Engineer: Which surface does this minibinder cover on its target, the nicotinate-nucleotide adenylyltransferase from Vibrio?

Target sequence: MAKSVAILRGMFNPPTTGHLSIIRKLSGFDEIVLVPSLLTSKGEARLDYDLRCKLLEAFLYDINIPNVKMLAIEDEITSAICHVSTRKLMKYLMPRYEGYDITLALGPEQMKKFLVKSDNEKLLGKIDILVCSETSQVRSEYVREKVFRNVDITEDTTTSVINIINEKNLYDELVDCWTVG

Starting binder: MLIIILRLKDTKESIEERIDKLDKGLEEAEEELKKNKEPEDIEFNIEAKNKEEKKKLLKVIFEYFEELEKQ

Co-folded model of the target and the binder:
């Protein structure tokens, strides 16, 4: 029986208890791989990629789930600062999981964007798709707004993430609060 | 939490039967979420024989979330 892997892509700006709730629902997979995005689909990045990877690393340390890991590969896929498409990401990622049953985990908005792009049709024949909706999840946008307004976030993310946010004075501008997704 | 998994797998059910099951399951999930303040997770596992069937099933899921967003 082939091993299973779930791929969860996101900005993780910052990682939140909403991401944790999704990760816990993926507990049936042999591996859960979180892939931080270089840029949004609109070609935007509010916080530096390396710093978002550091936040995700701290988050994973705190949640301490053995089959969950970060795979920060998008900066290896492109030499330019540009959005990495799902098709391009999976082209680089699938060889690392040769022989696995591969599942791409998508939220509803990610699923809509995935379905619109004809480039993704080849993937439908090669991987499983998981659509996950969490209507009450803590969103990174909410956490960024709380930090800007000096509201407590101890229930919205993990201790090590909070420490980095405070140490580096992250999310201290109004523009950091305003984001898509 | 609502979780829908589309697996590449052979099945004897017609695509129409699986669409009907998906529609019915989504309707029941909506009623359960509306009725309970802390509902249990609701998970569907649906087989698709190929990319064409997976695309059809994804369109049903897409339309469901479009309709839900309007509420």
């Amino acid at each position: 029986m082939a091993k299973s892997v779930a791929i969860l892509r996101g900005m993780f700006n910052p990682p939140t208890t909403g991401h944790l709730s999704i990760i816990r629902k993926l507990s049936g997979f042999d591996e859960i791989v979180l892939v931080p995005s270089l840029l949004t689909s609109k070609g935007e990045a509010r916080l530096d990629y390396d710093l978002r990877c550091k936040l995700l690393e701290a988050f994973l340390y705190d949640i301490n789930i053995p089959n969950v890991k970060m795979l920060a590969i998008e900066d290896e896929i492109t030499s330019a600062i540009c959005h990495v498409s799902t098709r391009k990401l999976m082209k680089y990622l699938m060889p690392r999981y040769e022989g696995y049953d591969i599942t791409l985990a998508l939220g509803p908005e990610q699923m809509k964007k995935f379905l619109v792009k004809s480039d993704n049709e080849k993937l439908l024949g090669k991987i499983d798709i998981l659509v996950c909706s969490e209507t009450s999840q803590v969103r990174s946008e909410y956490v960024r707004e709380k930090v800007f307004r000096n509201v407590d976030i101890t229930e919205d993310t993990t201790t090590s993430v909070i420490n980095i946010i405070n140490e580096k004075n992250l999310y201290d501008e109004l523009v950091d609060c305003w984001t898509v997704g | 939490m609502l979780i829908i998994i589309l697996r590449l797998k052979d099945t004897k059910e017609s695509i129409e039967e699986r669409i009907d099951k998906l529609d019915k399951g989504l309707e029941e999930a909506e009623e359960e979420l509306k009725k309970n303040k802390e509902p249990e997770d609701i998970e569907f596992n649906i087989e698709a024989k190929n990319k064409e069937e997976k695309k059809k099933l994804l369109k049903v899921i897409f339309e469901y979330f479009e309709e839900l967003e309007k509420q």

Analyst: It covers a strand and the helices beside it. The binder's first strand pairs with the target strand running from Asp128 to Cys132, while its second helix lies over target residues from Pro108 to Leu124. All the structures and outcomes here come from computation, with nothing measured.

Engineer: What does Lys51Arg do in the binder's second helix?

Analyst: Predicted affinity holds about steady. Arginine rests against the target's Leu124 just as lysine does, and binder Leu58 now reaches that leucine too. The two long, positive side chains seem interchangeable here, and the starting design remains the running best.

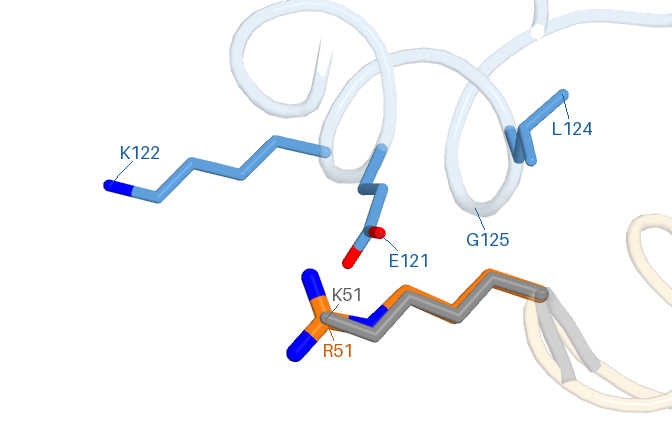
Lys51Arg near target Glu121, Lys122, Leu124 and Gly125, with the old side chain gray, the new one orange and target residues blue. Here and below, any dashes link polar atoms that lie close in one sampled model; the text counts only contacts that most of the models share.

Engineer: What about Ile4Lys/Lys51Glu/Glu69Arg together?

Analyst: Predicted affinity falls sharply, and the binder has no reliable placement on the target. In the running best, Ile4 makes a backbone hydrogen bond with target Val131, Lys51 touches target Leu124, and Glu69 sits near the like-charged target Glu109. Arginine might relieve that repulsion, but the combination hides each mutation's own effect.

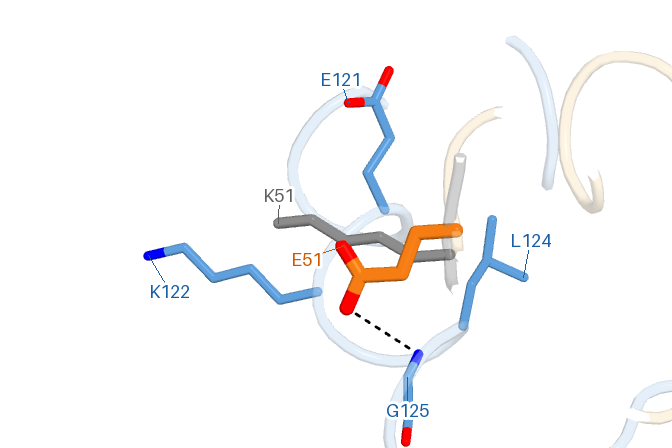
Lys51Glu beside target Glu121, Lys122, Leu124 and Gly125.

Engineer: And Leu2Gln, in the first strand?

Analyst: It underperforms badly in silico, leaving the binding pose uncertain. Leu2 hydrogen-bonds to target Ser133 through its backbone, which glutamine could also do, so the contacts don't explain the loss. Perhaps the greasy side chain helps hold the strand in place.

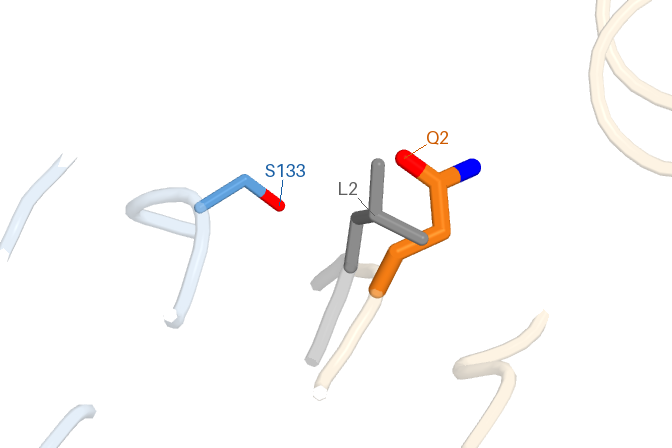
Leu2Gln next to target Ser133.

Engineer: How does Ile4Thr fare?

Analyst: It is expected to hurt a great deal, with no dependable pose emerging. Threonine keeps isoleucine's branched shape, which suits strands, but is smaller and more polar. I infer that the backbone pairing with target Val131 relies on a well-fitted hydrophobic side chain.

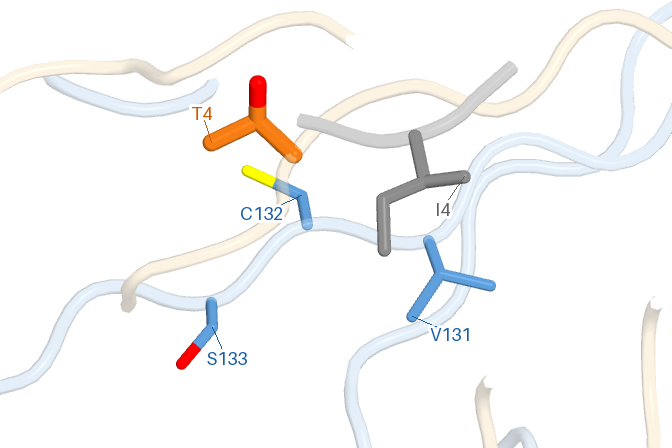
Ile4Thr, laid onto the earlier design's pose, with target Val131, Cys132 and Ser133.

Engineer: What happens with Leu6Lys?

Analyst: Predicted affinity drops steeply, and the complex cannot be placed with confidence. Leu6 pairs its backbone with target Ile129. Side chains alternate sides along a strand, so it shares a face with Leu2 and Ile4, and that nonpolar face may not accommodate a charge.

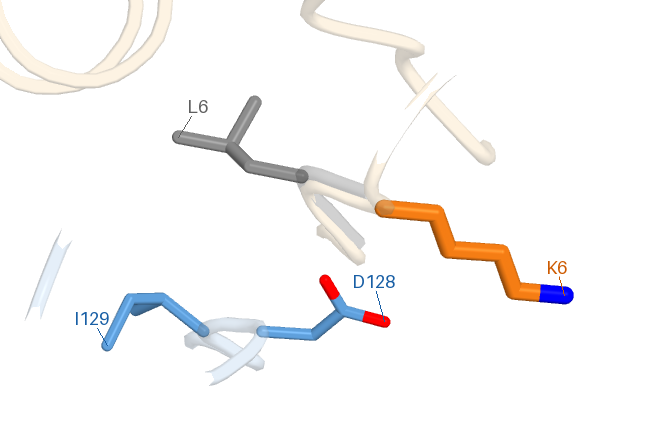
Leu6Lys beside target Asp128 and Ile129.

Engineer: And Leu6Gln at the same position?

Analyst: This candidate underperforms in silico. The backbone bond to target Ile129 disappears, and glutamine only grazes target Asp128. The strand appears to shift: binder Met1 leaves target Ser21, Ile22 and Lys25 to pair with Ser133, while binder Leu2 meets target Leu130 and Cys132. Both substitutions suggest that position 6 needs hydrophobic character to keep the strands aligned.

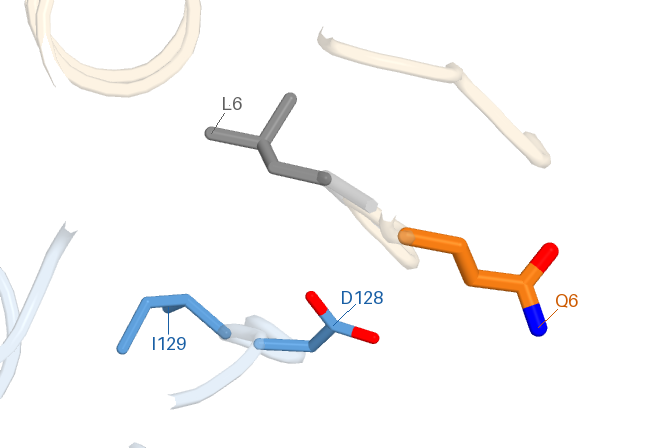
Leu6Gln beside target Asp128 and Ile129.

Engineer: What does Phe65Tyr do in the second helix?

Analyst: Predicted affinity rises, making this the running best. Tyrosine lies against target Pro108 and Ser133, as phenylalanine does. Its hydroxyl may suit this partly polar spot while the ring preserves the packing, though the unchanged contacts don't establish why it helps.

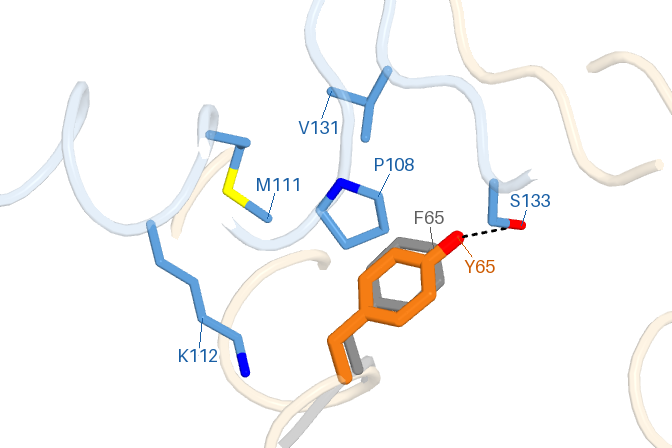
Phe65Tyr among target Pro108, Met111, Lys112, Val131 and Ser133.

Engineer: With Tyr65 carried forward, what about Arg7Ala?

Analyst: That mutation is expected to hurt. In the running best, Arg7 lies along target Asp128 and forms a salt bridge with it. Alanine is short and uncharged, and hardly reaches the aspartate. Binder Leu58 picks up target Leu124, but this apparently cannot offset the lost charge pair.

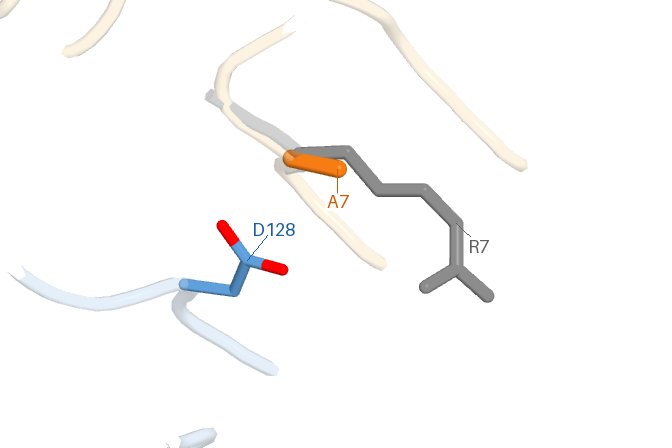
Arg7Ala next to target Asp128.

Engineer: How about Lys54Leu, in the second helix?

Analyst: It underperforms severely in silico, and no trustworthy pose remains. Lys54 touches target Leu124 and hydrogen-bonds to the backbones of target Leu124 and Ile127. Leucine cannot make those bonds, and its shorter, branched shape may fit poorly where a flexible chain lies. Either could contribute.

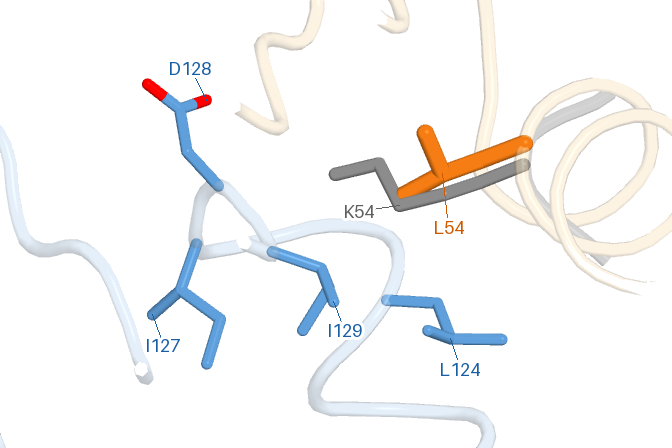
Lys54Leu, laid onto the earlier design's pose, with target Leu124, Ile127, Asp128 and Ile129.

Engineer: And Phe62Glu/Tyr65Lys/Glu66Lys along that helix?

Analyst: Predicted affinity plunges, with no credible docking arrangement. The candidate removes the ring covering target Met111, Lys112 and Leu115, removes the ring against Pro108, and turns the salt-bridge partner of Lys112 into a like charge. Each is plausibly costly, but their effects cannot be separated.

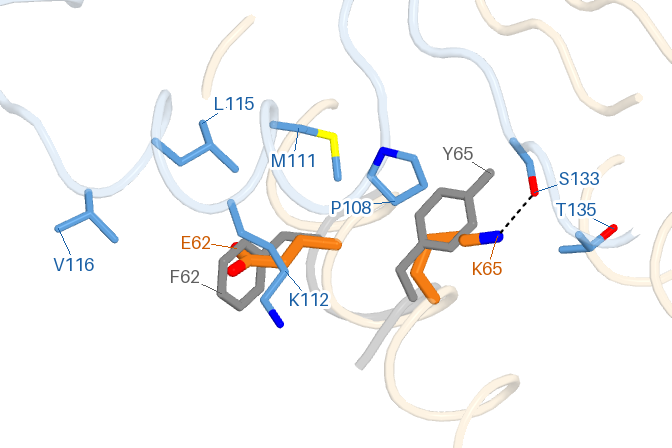
Phe62Glu and Tyr65Lys with target Pro108, Met111, Lys112, Leu115, Val116, Ser133 and Thr135.

Engineer: What comes of Pro39Asp, in a binder loop?

Analyst: It outperforms the running best in silico and takes its place. Neither residue keeps a steady contact with the target, and binder Lys55 loses its contact with target Leu124, so the interface offers no explanation. An effect on the loop's shape or charge is possible.

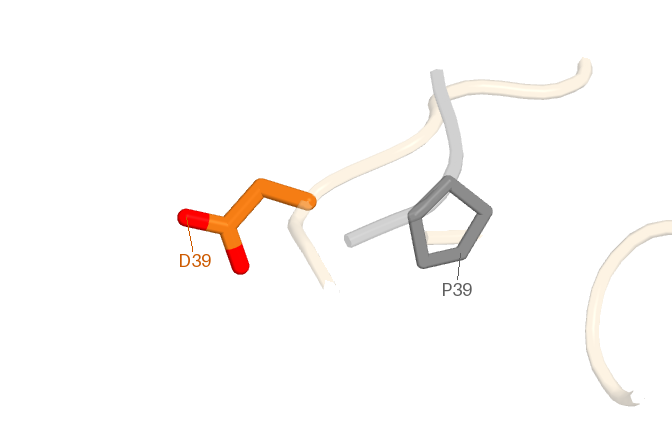
Pro39Asp, with the old binder laid onto the new pose and no target residue close enough to draw.

Engineer: Keeping Asp39, what does Ile5Arg/Leu8Asn/Glu66Asp do?

Analyst: The set is expected to hurt substantially. Arg5 retains isoleucine's contact with target Leu130 and adds Phe29, but brings a charge to those nonpolar residues. Asn8 keeps the backbone bond to target Asp128 while losing leucine's contacts with Gly125 and Lys126. Asp66 still forms the salt bridge with target Lys112 but no longer lies snugly against it. Binder Leu2 and Arg7 lose interactions too, and no single mutation can be blamed.

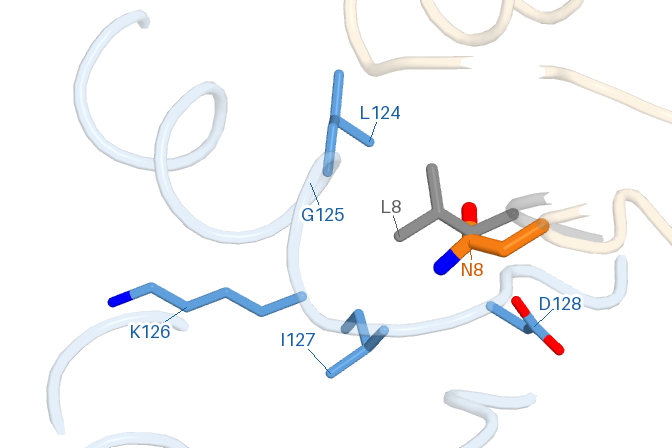
Leu8Asn with target Leu124, Gly125, Lys126, Ile127 and Asp128.

Engineer: What about Lys55Arg, in the second helix?

Analyst: Predicted affinity is essentially unchanged, so the running best keeps lysine. Both residues form a salt bridge with target Glu121, which seems content with either positive partner.

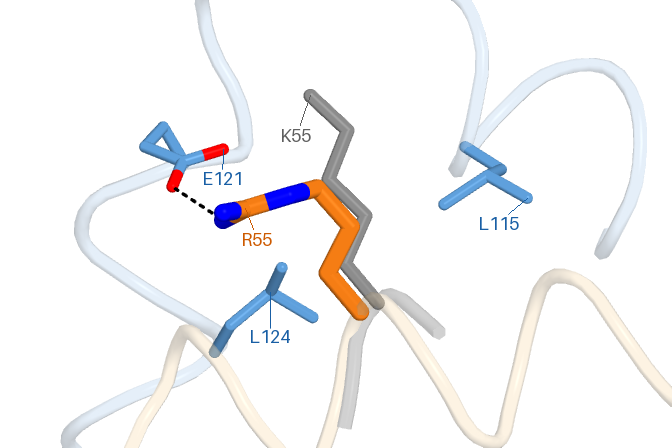
Lys55Arg near target Leu115, Glu121 and Leu124.

Engineer: How does Leu8Asn/Glu38Pro/Lys54Met fare?

Analyst: Predicted affinity rises, and the running best takes on all three mutations. Asn8 keeps the contact with target Gly125 and the backbone bond to Asp128, and adds hydrogen bonds to Asp128 and the backbone of Ile127. Met54 still touches target Leu124 but gives up lysine's hydrogen bonds. Pro38 sits in a loop without steady target contact. Binder Lys55 also gains target Leu124, and Leu58 gains Ile129.

Lysine's bonds at position 54 thus look dispensable in this setting. Unbranched methionine may fit where leucine does not, or Asn8 may compensate at Ile127. Since Leu8Asn also appears in a much poorer candidate, the credit belongs to the combination.

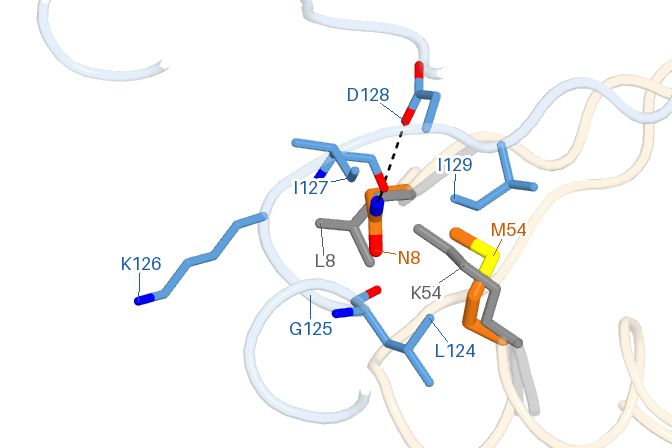
Leu8Asn and Lys54Met with target Leu124, Gly125, Lys126, Ile127, Asp128 and Ile129.

Engineer: From there, what about Leu2Phe/Ile4Tyr/Lys55Arg?

Analyst: It underperforms by a wide margin in silico. Phe2 and Tyr4 keep the backbone bonds to target Ser133 and Val131, and Tyr4 also leans on Val131. Arg55 keeps its salt bridge with target Glu121 but loses Leu124. Binder Asn8 loses its added hydrogen bonds, and Met1 leaves target Ser21. Lys55Arg alone is neutral in an earlier background, so I suspect the bulky rings disturb the strand's fit.

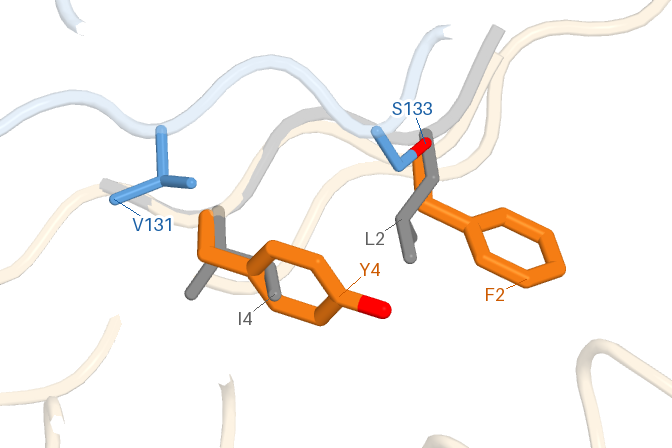
Leu2Phe and Ile4Tyr beside target Val131 and Ser133.

Engineer: And Phe62Trp, in the second helix?

Analyst: It performs about level with the running best in silico, so phenylalanine stays. The larger ring keeps target Lys112 and Leu115 and trades Met111 for Val116. Binder Leu58 picks up target Met111 and Met54 reaches Ile129, while Asn8 loses a hydrogen bond to Asp128. The gains and losses may cancel.

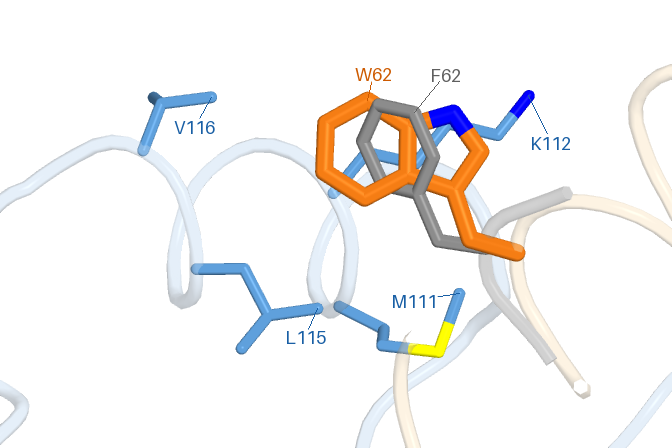
Phe62Trp among target Met111, Lys112, Leu115 and Val116.

Engineer: Which design comes out best overall?

Analyst: The one carrying Leu8Asn/Glu38Pro/Pro39Asp/Lys54Met/Phe65Tyr. It far outperforms the start in silico, and its interface is predicted with confidence.

Final sequence: MLIIILRNKDTKESIEERIDKLDKGLEEAEEELKKNKPDEDIEFNIEAKNKEEMKKLLKVIFEYYEELEKQ

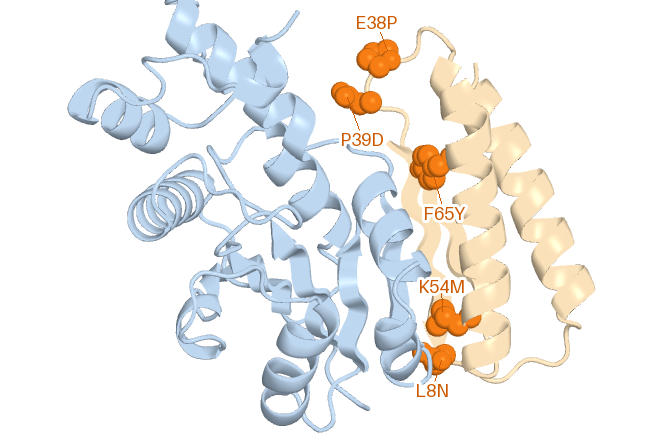
The whole final complex, with the target pale blue, the binder pale orange and side chains that differ from the start as orange spheres.

Engineer: So what does this target want from a binder?

Analyst: The predictions favor a strand whose backbone pairs with target Ile129, Val131 and Ser133, supported by aliphatic side chains at binder positions 6, 4 and 2. On the strand's other face, Ile3 and Ile5 cover target Leu130, and Arg7 outperforms alanine beside target Asp128. Asn8 adds hydrogen bonds there, though it is favored only together with Pro38 and Met54. Away from the interface, aspartate is preferred to proline at 39.

On the helix, the predictions favor Leu58, Ile61 and phenylalanine or tryptophan at 62 over the patch around target Met111 and Leu115, with tyrosine at 65 against Pro108. Lysine or arginine serves at 51 and 55, near target Leu124 and Glu121, while binder Asp41 and Glu66 pair with target Lys25 and Lys112. Position 54 appears to suit a long, unbranched side chain.

They argue against polar replacements at 2, 4 and 6, leucine at 54, and probably bulky rings at 2 and 4 together. They also disfavor swapping the helix's aromatic pair for charges while reversing the charge at 66.